Client: My target is a J domain-containing protein from Papaver: MLEKQNEKEERVKQDLLAKKELARKEEEEQKQRELQEEMERAKQDRSAIKNENLEQEIRERQEKRVKKERERQKREQEDAAEKQRIQDEVETTLRERIRGCNDLTSVLRRFGFSVPPGATEQEILKISKKVAYMKLHPDRTINLPLYGRIEAQEKMKIIQYTSQLESGDYRSTRENEDY

My starting design is a 63-residue minibinder: MSDSPSALARKQYRYAIRQARRGSDQYRDAMEFARRYLTSPASRALLELAERIIDRIVERRAQ

Predicted starting complex, target first:
């Protein structure tokens, strides 16, 4: 009878110790889960900041690209305006230089090209074609500054127009529609 | 089929030059017609040049 009561008391003590050990294990597991959750939240926060920084970099690159395109367009407008101003000046200047000309020979000489005295009409036409092709053509003037390129083109147009009038040949092309 | 106004004017000046070389008075009508189409500042220098060419031809033929 007494032995059974001692055995019962020993089981109660072992059950209490087992409950305490289980409670310690649960508390430790709870602390590990809380630490894991804290580390996961910190990882997510770093990832969110990284993504926000990436989005800001993309936005800044896009803004820089838009600004660069606006500056290019503004420069293109300024260049077009300068080209038109030079075109008007060249047309005015060349119109004055051919004042009083009455043949292809006088036009060629006013533009600074040699025409031999006594040259025949066929010789003068040949000289005009040679000058237009060899001296004034856009392919031959590509290295000149803008003023020089525009001036050469206008001289070529005037020479070709005068040549077409005197030869009796007429050919309408897109390049000649302004004249 | 259809020519620009400046192309029509250039045609008339070439016709006027041919008529002036032949001694025909028809060059005058062609010049007047061409002047009506060449109103832009860009064509004015070429208009004046073409008319001086015609005047030279008429003057030389009268000699």
């Amino acid at each position: 009878m007494l032995e059974k009561q001692n055995e019962k008391e020993e089981r109660v003590k072992q059950d209490l110790l087992a409950k305490k050990e289980l409670a310690r294990k649960e508390e430790e597991e709870q602390k590990q889960r809380e630490l894991q959750e804290e580390m996961e939240r910190a990882k997510q926060d770093r990832s969110a900041i990284k993504n926000e920084n990436l989005e800001q970099e993309i936005r800044e690159r896009q803004e820089k690209r838009v600004k660069k395109e606006r500056e290019r367009q503004k420069r293109e407008q300024e260049d077009a305006a300068e080209k038109q101003r030079i075109q008007d000046e060249v047309e005015t200047t060349l119109r004055e230089r051919i004042r009083g000309c009455n043949d292809l020979t006088s036009v060629l000489r006013r533009f600074g090209f040699s025409v031999p005295p006594g040259a025949t009409e066929q010789e003068i036409l040949k000289i005009s074609k040679k000058v237009a092709y060899m001296k004034l053509h856009p392919d031959r003037t590509i290295n000149l500054p803008l003023y020089g390129r525009i001036e050469a083109q206008e001289k070529m147009k005037i020479i070709q127009y005068t040549s077409q009038l005197e030869s009796g040949d007429y050919r309408s092309t897109r390049e000649n529609e302004d004249y | 089929m259809s020519d620009s106004p400046s192309a029509l004017a250039r045609k008339q000046y070439r016709y006027a030059i041919r008529q002036a070389r032949r001694g025909s008075d028809q060059y005058r009508d062609a010049m007047e017609f061409a002047r009506r189409y060449l109103t832009s500042p860009a064509s004015r220098a070429l208009l004046e040049l073409a008319e001086r060419i015609i005047d030279r031809i008429v003057e030389r033929r009268a000699q």

Where do they meet?

Consultant: The site includes a charged target helix bearing Glu91 and Arg95, a loop around Cys101 and Asn102, and a helix presenting Tyr161 and Leu165. The binder approaches with helices 1 and 3. All structures and binding outcomes here are computed, not measured. Each round mutates the template, meaning the best binder so far.

Client: In round one, do K11A, A42L and L46A make a weaker binder?

Consultant: Yes, it is predicted to be weaker, with no reliable placement on the target. Binder Lys11 and Ala42 have no steady contacts to lose, but Leu46 rests against target Tyr161 and Tyr179. Shortening it probably removes useful nonpolar contact, though the three mutations aren't separated.

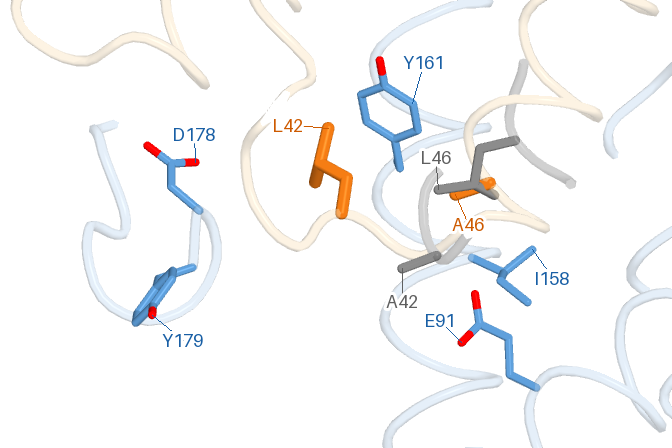
L46A and A42L near target Glu91, Tyr161 and Tyr179, with old side chains gray, new ones orange and target residues blue. Each close-up shows one of several predicted models, with close polar atoms joined by dashes; the text follows the consensus of the predictions, so the two can differ.

Client: Do A7R, S40T and A42R sacrifice binding strength?

Consultant: No, predicted strength is about the same, so the template stays. Binder Arg42 gains a salt bridge to target Glu91 and a backbone hydrogen bond to Arg95. Binder Arg7 grazes target Glu177, while Thr40 has no steady partner. New contacts need not add up to a net gain.

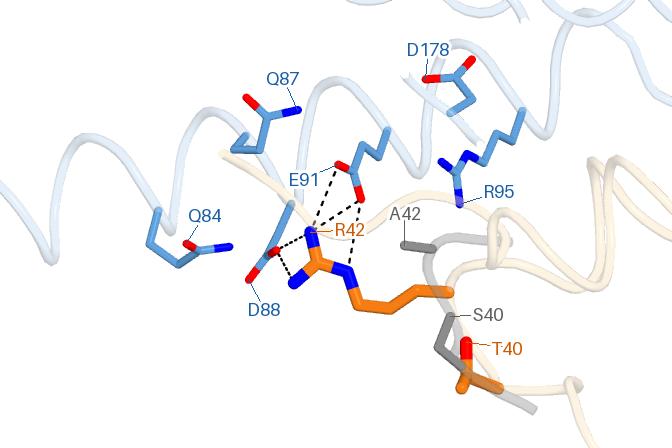
A42R and S40T, with target Asp88, Glu91 and Arg95.

Client: Does L49M help or hurt?

Consultant: It hurts, in the prediction. Binder Leu49, on helix 3, nestles among target Cys101, Val107 and Thr162, and with methionine no convincing complex forms. Both are hydrophobic, so leucine's branched shape seems to matter.

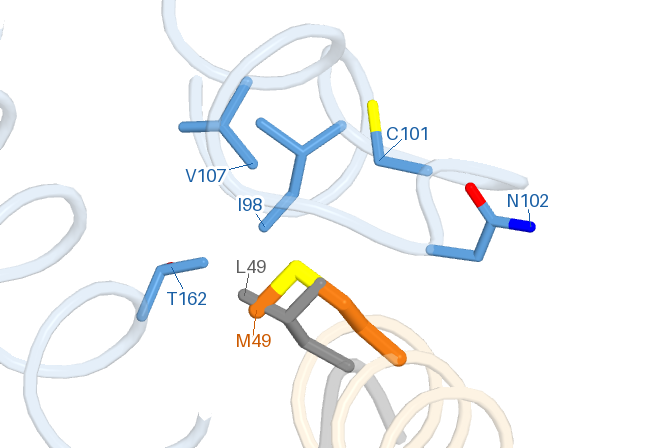
L49M beside target Cys101, Val107 and Thr162.

Client: How's binding affected by R44Q?

Consultant: It isn't, really, as modelled, and the template is unchanged. Binder Arg44 on helix 3 has no steady contact, and glutamine only brushes target Arg95, so this positive charge looks dispensable.

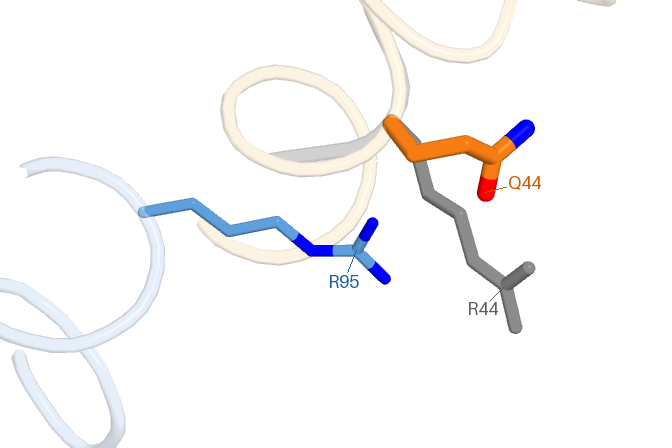
R44Q beside target Arg95.

Client: What do Q12H, R44Q and R52G do to affinity?

Consultant: They raise predicted affinity, and all three enter the template. Binder Arg52 hydrogen-bonds to the target backbone at Ile98 and Cys101, whereas glycine merely skims Asn102. Binder Arg10 also loses its bond to target Asn176, and neither His12 nor Gln44 finds a steady partner. The contacts don't explain the gain. Removing positive charge near target Arg95 and Arg99 might help, but that is conjecture.

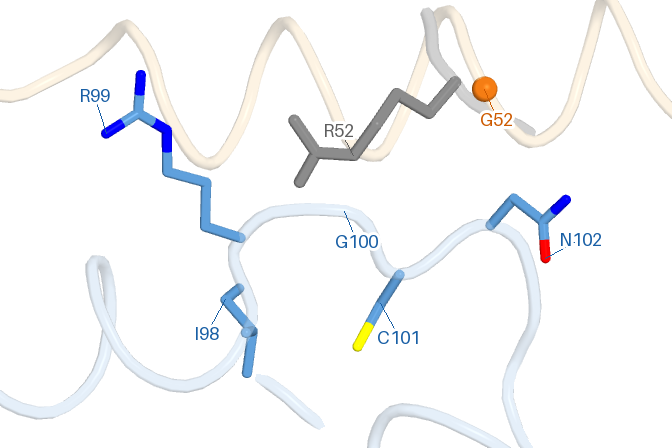
R52G beside target Ile98, Arg99, Cys101 and Asn102.

Client: Evaluate the effect of S40T alone.

Consultant: Computed affinity decreases, so the template keeps Ser40. Neither side chain in this binder loop steadily touches the target. Farther away, binder Arg56 loses contact with target Asp103, but why is unclear.

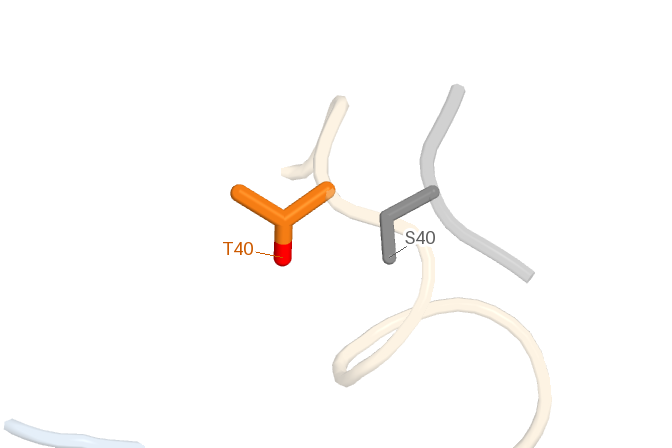
S40T, with no target residue close enough to draw.

Client: Would A42H, A45S and L46Y make the binder weaker?

Consultant: Yes, weaker by prediction. On helix 3, Tyr46 adds a hydrogen bond to target Glu154, His42 meets target Glu91, and Ser45 stays against target Arg95. However, the binder shifts, separating its Arg14 from target Leu165 and its Ile53 from target Glu166. Accommodating the larger rings may cost more than the new bond returns.

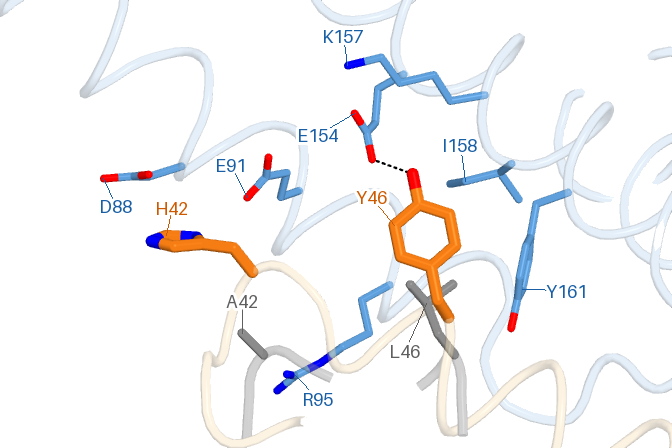
L46Y and A42H near target Glu91, Glu154 and Tyr161.

Client: Do R10Y, R14E and L49A cost binding strength?

Consultant: Yes, a great deal of predicted strength, and the binder has no dependable position. In the template, Arg10 lies against target Tyr161 and Arg14 against target Leu165. Both are replaced while alanine shortens the side chain reaching target Val107. Disturbing both binding helices probably explains the drop, with no single mutation isolated.

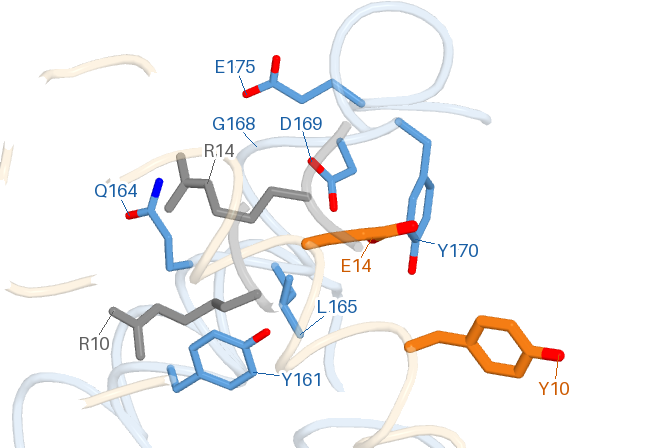
R14E and R10Y near target Tyr161, Leu165 and Tyr170.

Client: Do Y13A, R21K and A45E help or hurt?

Consultant: They hurt badly in the model, leaving the binding arrangement uncertain. Binder Ala45 sits against target Arg95, where glutamate might be crowded or repelled by target Glu91. Binder Arg21's hydrogen bond to the target's Glu166 backbone and Tyr13's light touch on target Leu165 are also at stake.

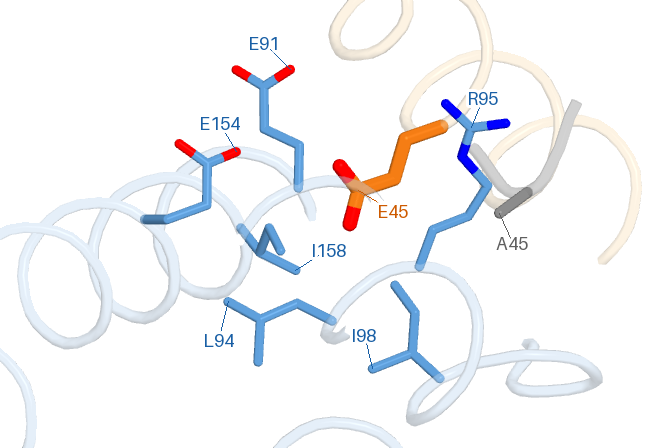
A45E near target Glu91, Arg95 and Glu154.

Client: How's binding affected by A42R alone?

Consultant: Positively, according to the prediction, and it joins the template. Binder Arg42 keeps alanine's backbone hydrogen bond to target Arg95 and adds salt bridges to Asp88 and Glu91, which apparently outweigh Arg95's nearby positive charge. Binder Ser6 also gains a bond to the target's Asp178 backbone. In round two, the accompanying mutations or the earlier template may have masked this benefit.

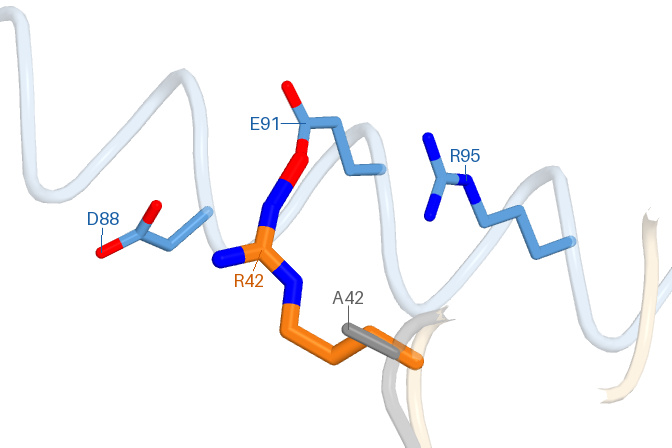
A42R beside target Asp88, Glu91 and Arg95.

Client: What does I53G do to affinity?

Consultant: It lowers expected affinity sharply, and no trustworthy complex emerges. Binder Ile53 spans target Asn102, Leu165 and Glu166, linking the loop and helix of the site. Glycine removes that bridging side chain and may also loosen helix 3.

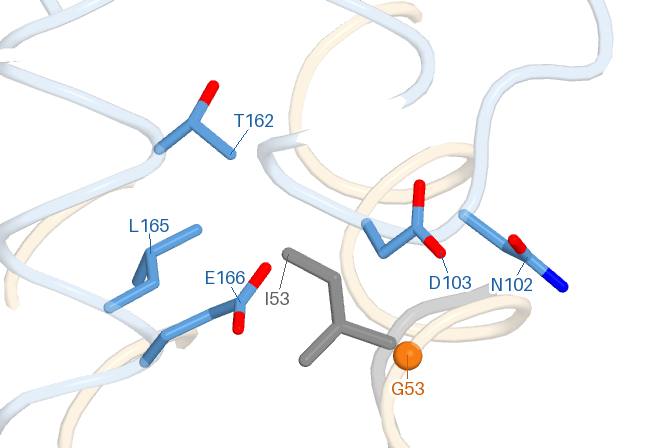
I53G laid onto the earlier design's pose, near target Asn102, Leu165 and Glu166.

Client: Evaluate S6H, R21E and L49A together.

Consultant: Predicted affinity decreases greatly, with no settled placement. Binder Ser6 and Arg21 bond to the target backbone at Asp178 and Glu166, respectively. Glutamate cannot donate hydrogen bonds as arginine does, and alanine cannot fill Leu49's space against target Cys101 and Val107. Any of the three could contribute.

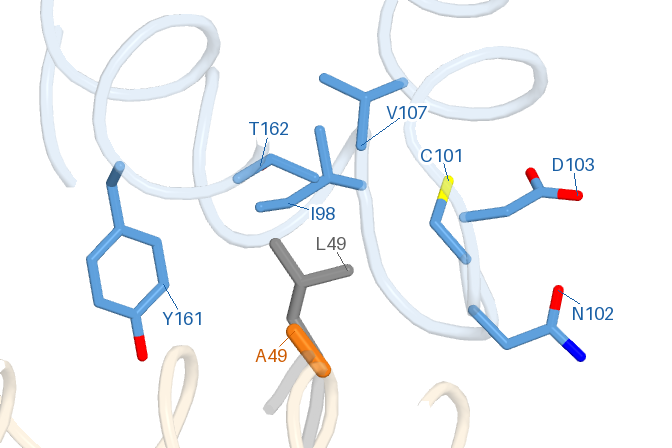
L49A superimposed on the earlier design's pose, near target Cys101, Val107 and Tyr161.

Client: Might A7R, R10M and Y13I make a weaker binder?

Consultant: Not weaker, just about equivalent in the prediction, so the template stands. On helix 1, Arg7 forms a salt bridge with target Glu177, Ile13 meets target Leu165, and Met10 lies against target Tyr161 and Tyr179. Losses may offset these gains, including the hydrogen bonds from binder positions 6 and 10 to the target's tail.

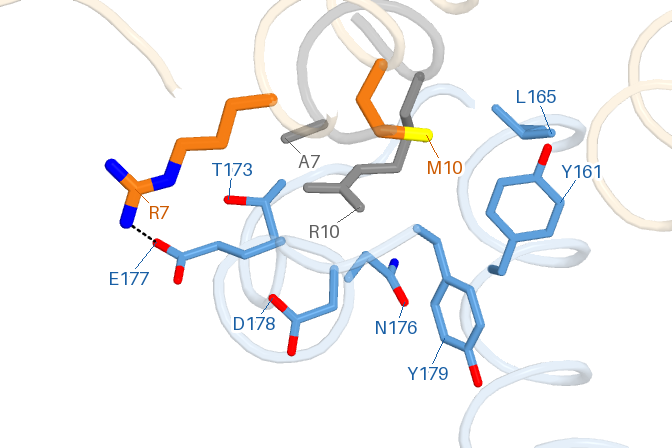
R10M and A7R near target Tyr161, Glu177 and Tyr179.

Client: Do A7G, L49V and I53E sacrifice strength?

Consultant: Yes, modelled strength falls steeply, and the binder's position becomes unreliable. Valine has less reach than binder Leu49, and glutamate at 53 would put a negative charge beside target Leu165 and Glu166. Those seem likelier causes than losing binder Ala7's faint contact with target Tyr179.

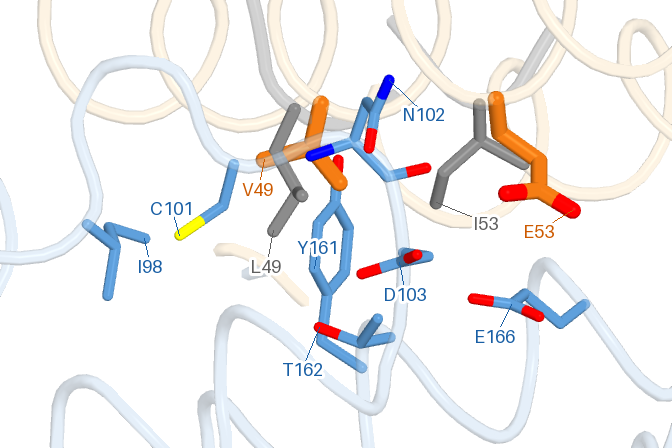
L49V and I53E laid onto the earlier design's pose, near target Cys101, Asn102 and Glu166.

Client: Do L47V, L49Y and A50L help or hurt?

Consultant: They are predicted to hurt severely, giving no credible bound arrangement. Binder Leu47 and Ala50 only graze the target's Tyr161 helix, while Leu49 fits against target Cys101, Val107 and Tyr161. Enlarging both 49 and 50 plausibly overfills the space.

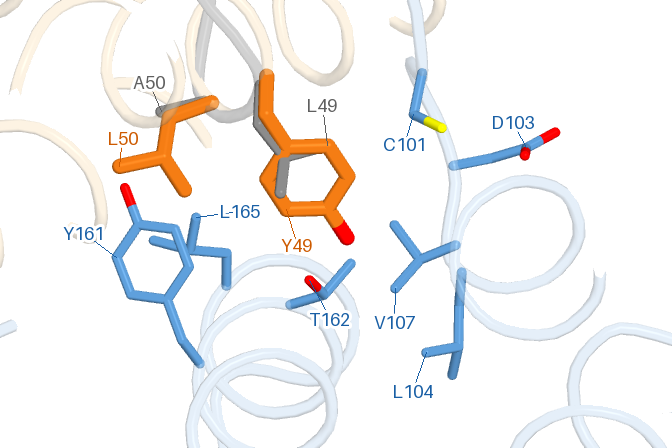
L49Y and A50L superimposed on the earlier design's pose, near target Val107, Tyr161 and Leu165.

Client: How's binding affected by S6E, R10M and S40T?

Consultant: Very positively, in the prediction, and this becomes the template. Binder positions 6 and 10 release the target's tail: Glu6 hydrogen-bonds to target Tyr161, and Met10 covers Tyr161 and Leu165. The binder shifts, bringing its His12 against target Tyr179, Tyr13 against Leu165, and Pro41 against Glu91, which binder Thr40 also brushes. Binder Arg42 gives up its bonds to target Asp88 and Arg95.

The target helix may offer a firmer surface than the tail. Still, R10M appears earlier in a neutral combination, S40T alone is unfavorable, and S6E is never isolated, so the credit belongs to the set.

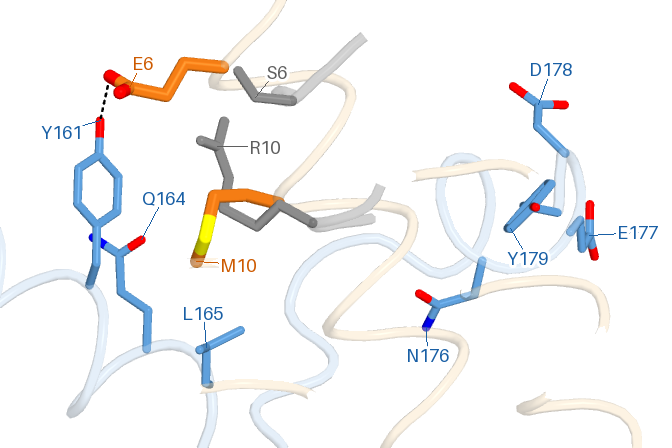
R10M and S6E near target Tyr161, Leu165 and Tyr179.

Client: Which design is best overall?

Consultant: The one carrying S6E, R10M, Q12H, S40T, A42R, R44Q and R52G, predicted to bind far better than the start, with a confidently modelled interface: MSDSPEALAMKHYRYAIRQARRGSDQYRDAMEFARRYLTTPRSQALLELAEGIIDRIVERRAQ

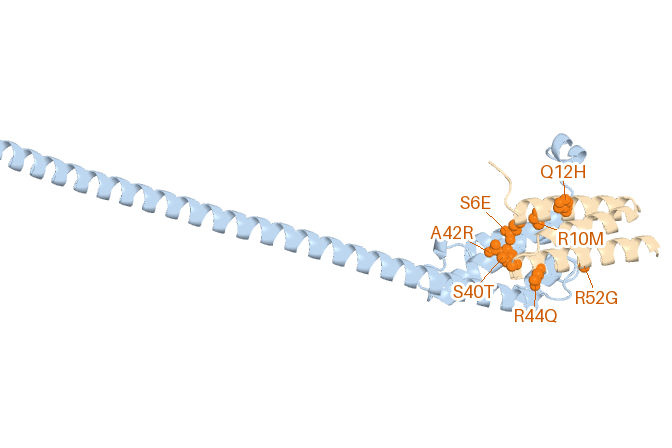
The whole final complex, with the target pale blue, the binder pale orange and side chains that differ from the start as orange spheres.

Client: What does this target want from a binder?

Consultant: The predictions favor a well-fitted hydrophobic core on helix 3: Leu49 against target Cys101, Val107 and Thr162, Ile53 between target Asn102 and Leu165, and Leu46 on target Tyr161. At the edge, they favor arginine at 42, which finally pairs with target Glu91 and Glu154. Single mutations support the choices at 42, 49 and 53.

The evidence from combinations favors flexible, nonpolar Met10 over target Tyr161 and Leu165, a hydrogen-bond acceptor at binder position 6, Arg21 reaching the target's Glu166 backbone, and small residues at binder positions 45 and 52. Avoid reshaping Leu49, stripping or charging Ile53, and crowding the middle of helix 3.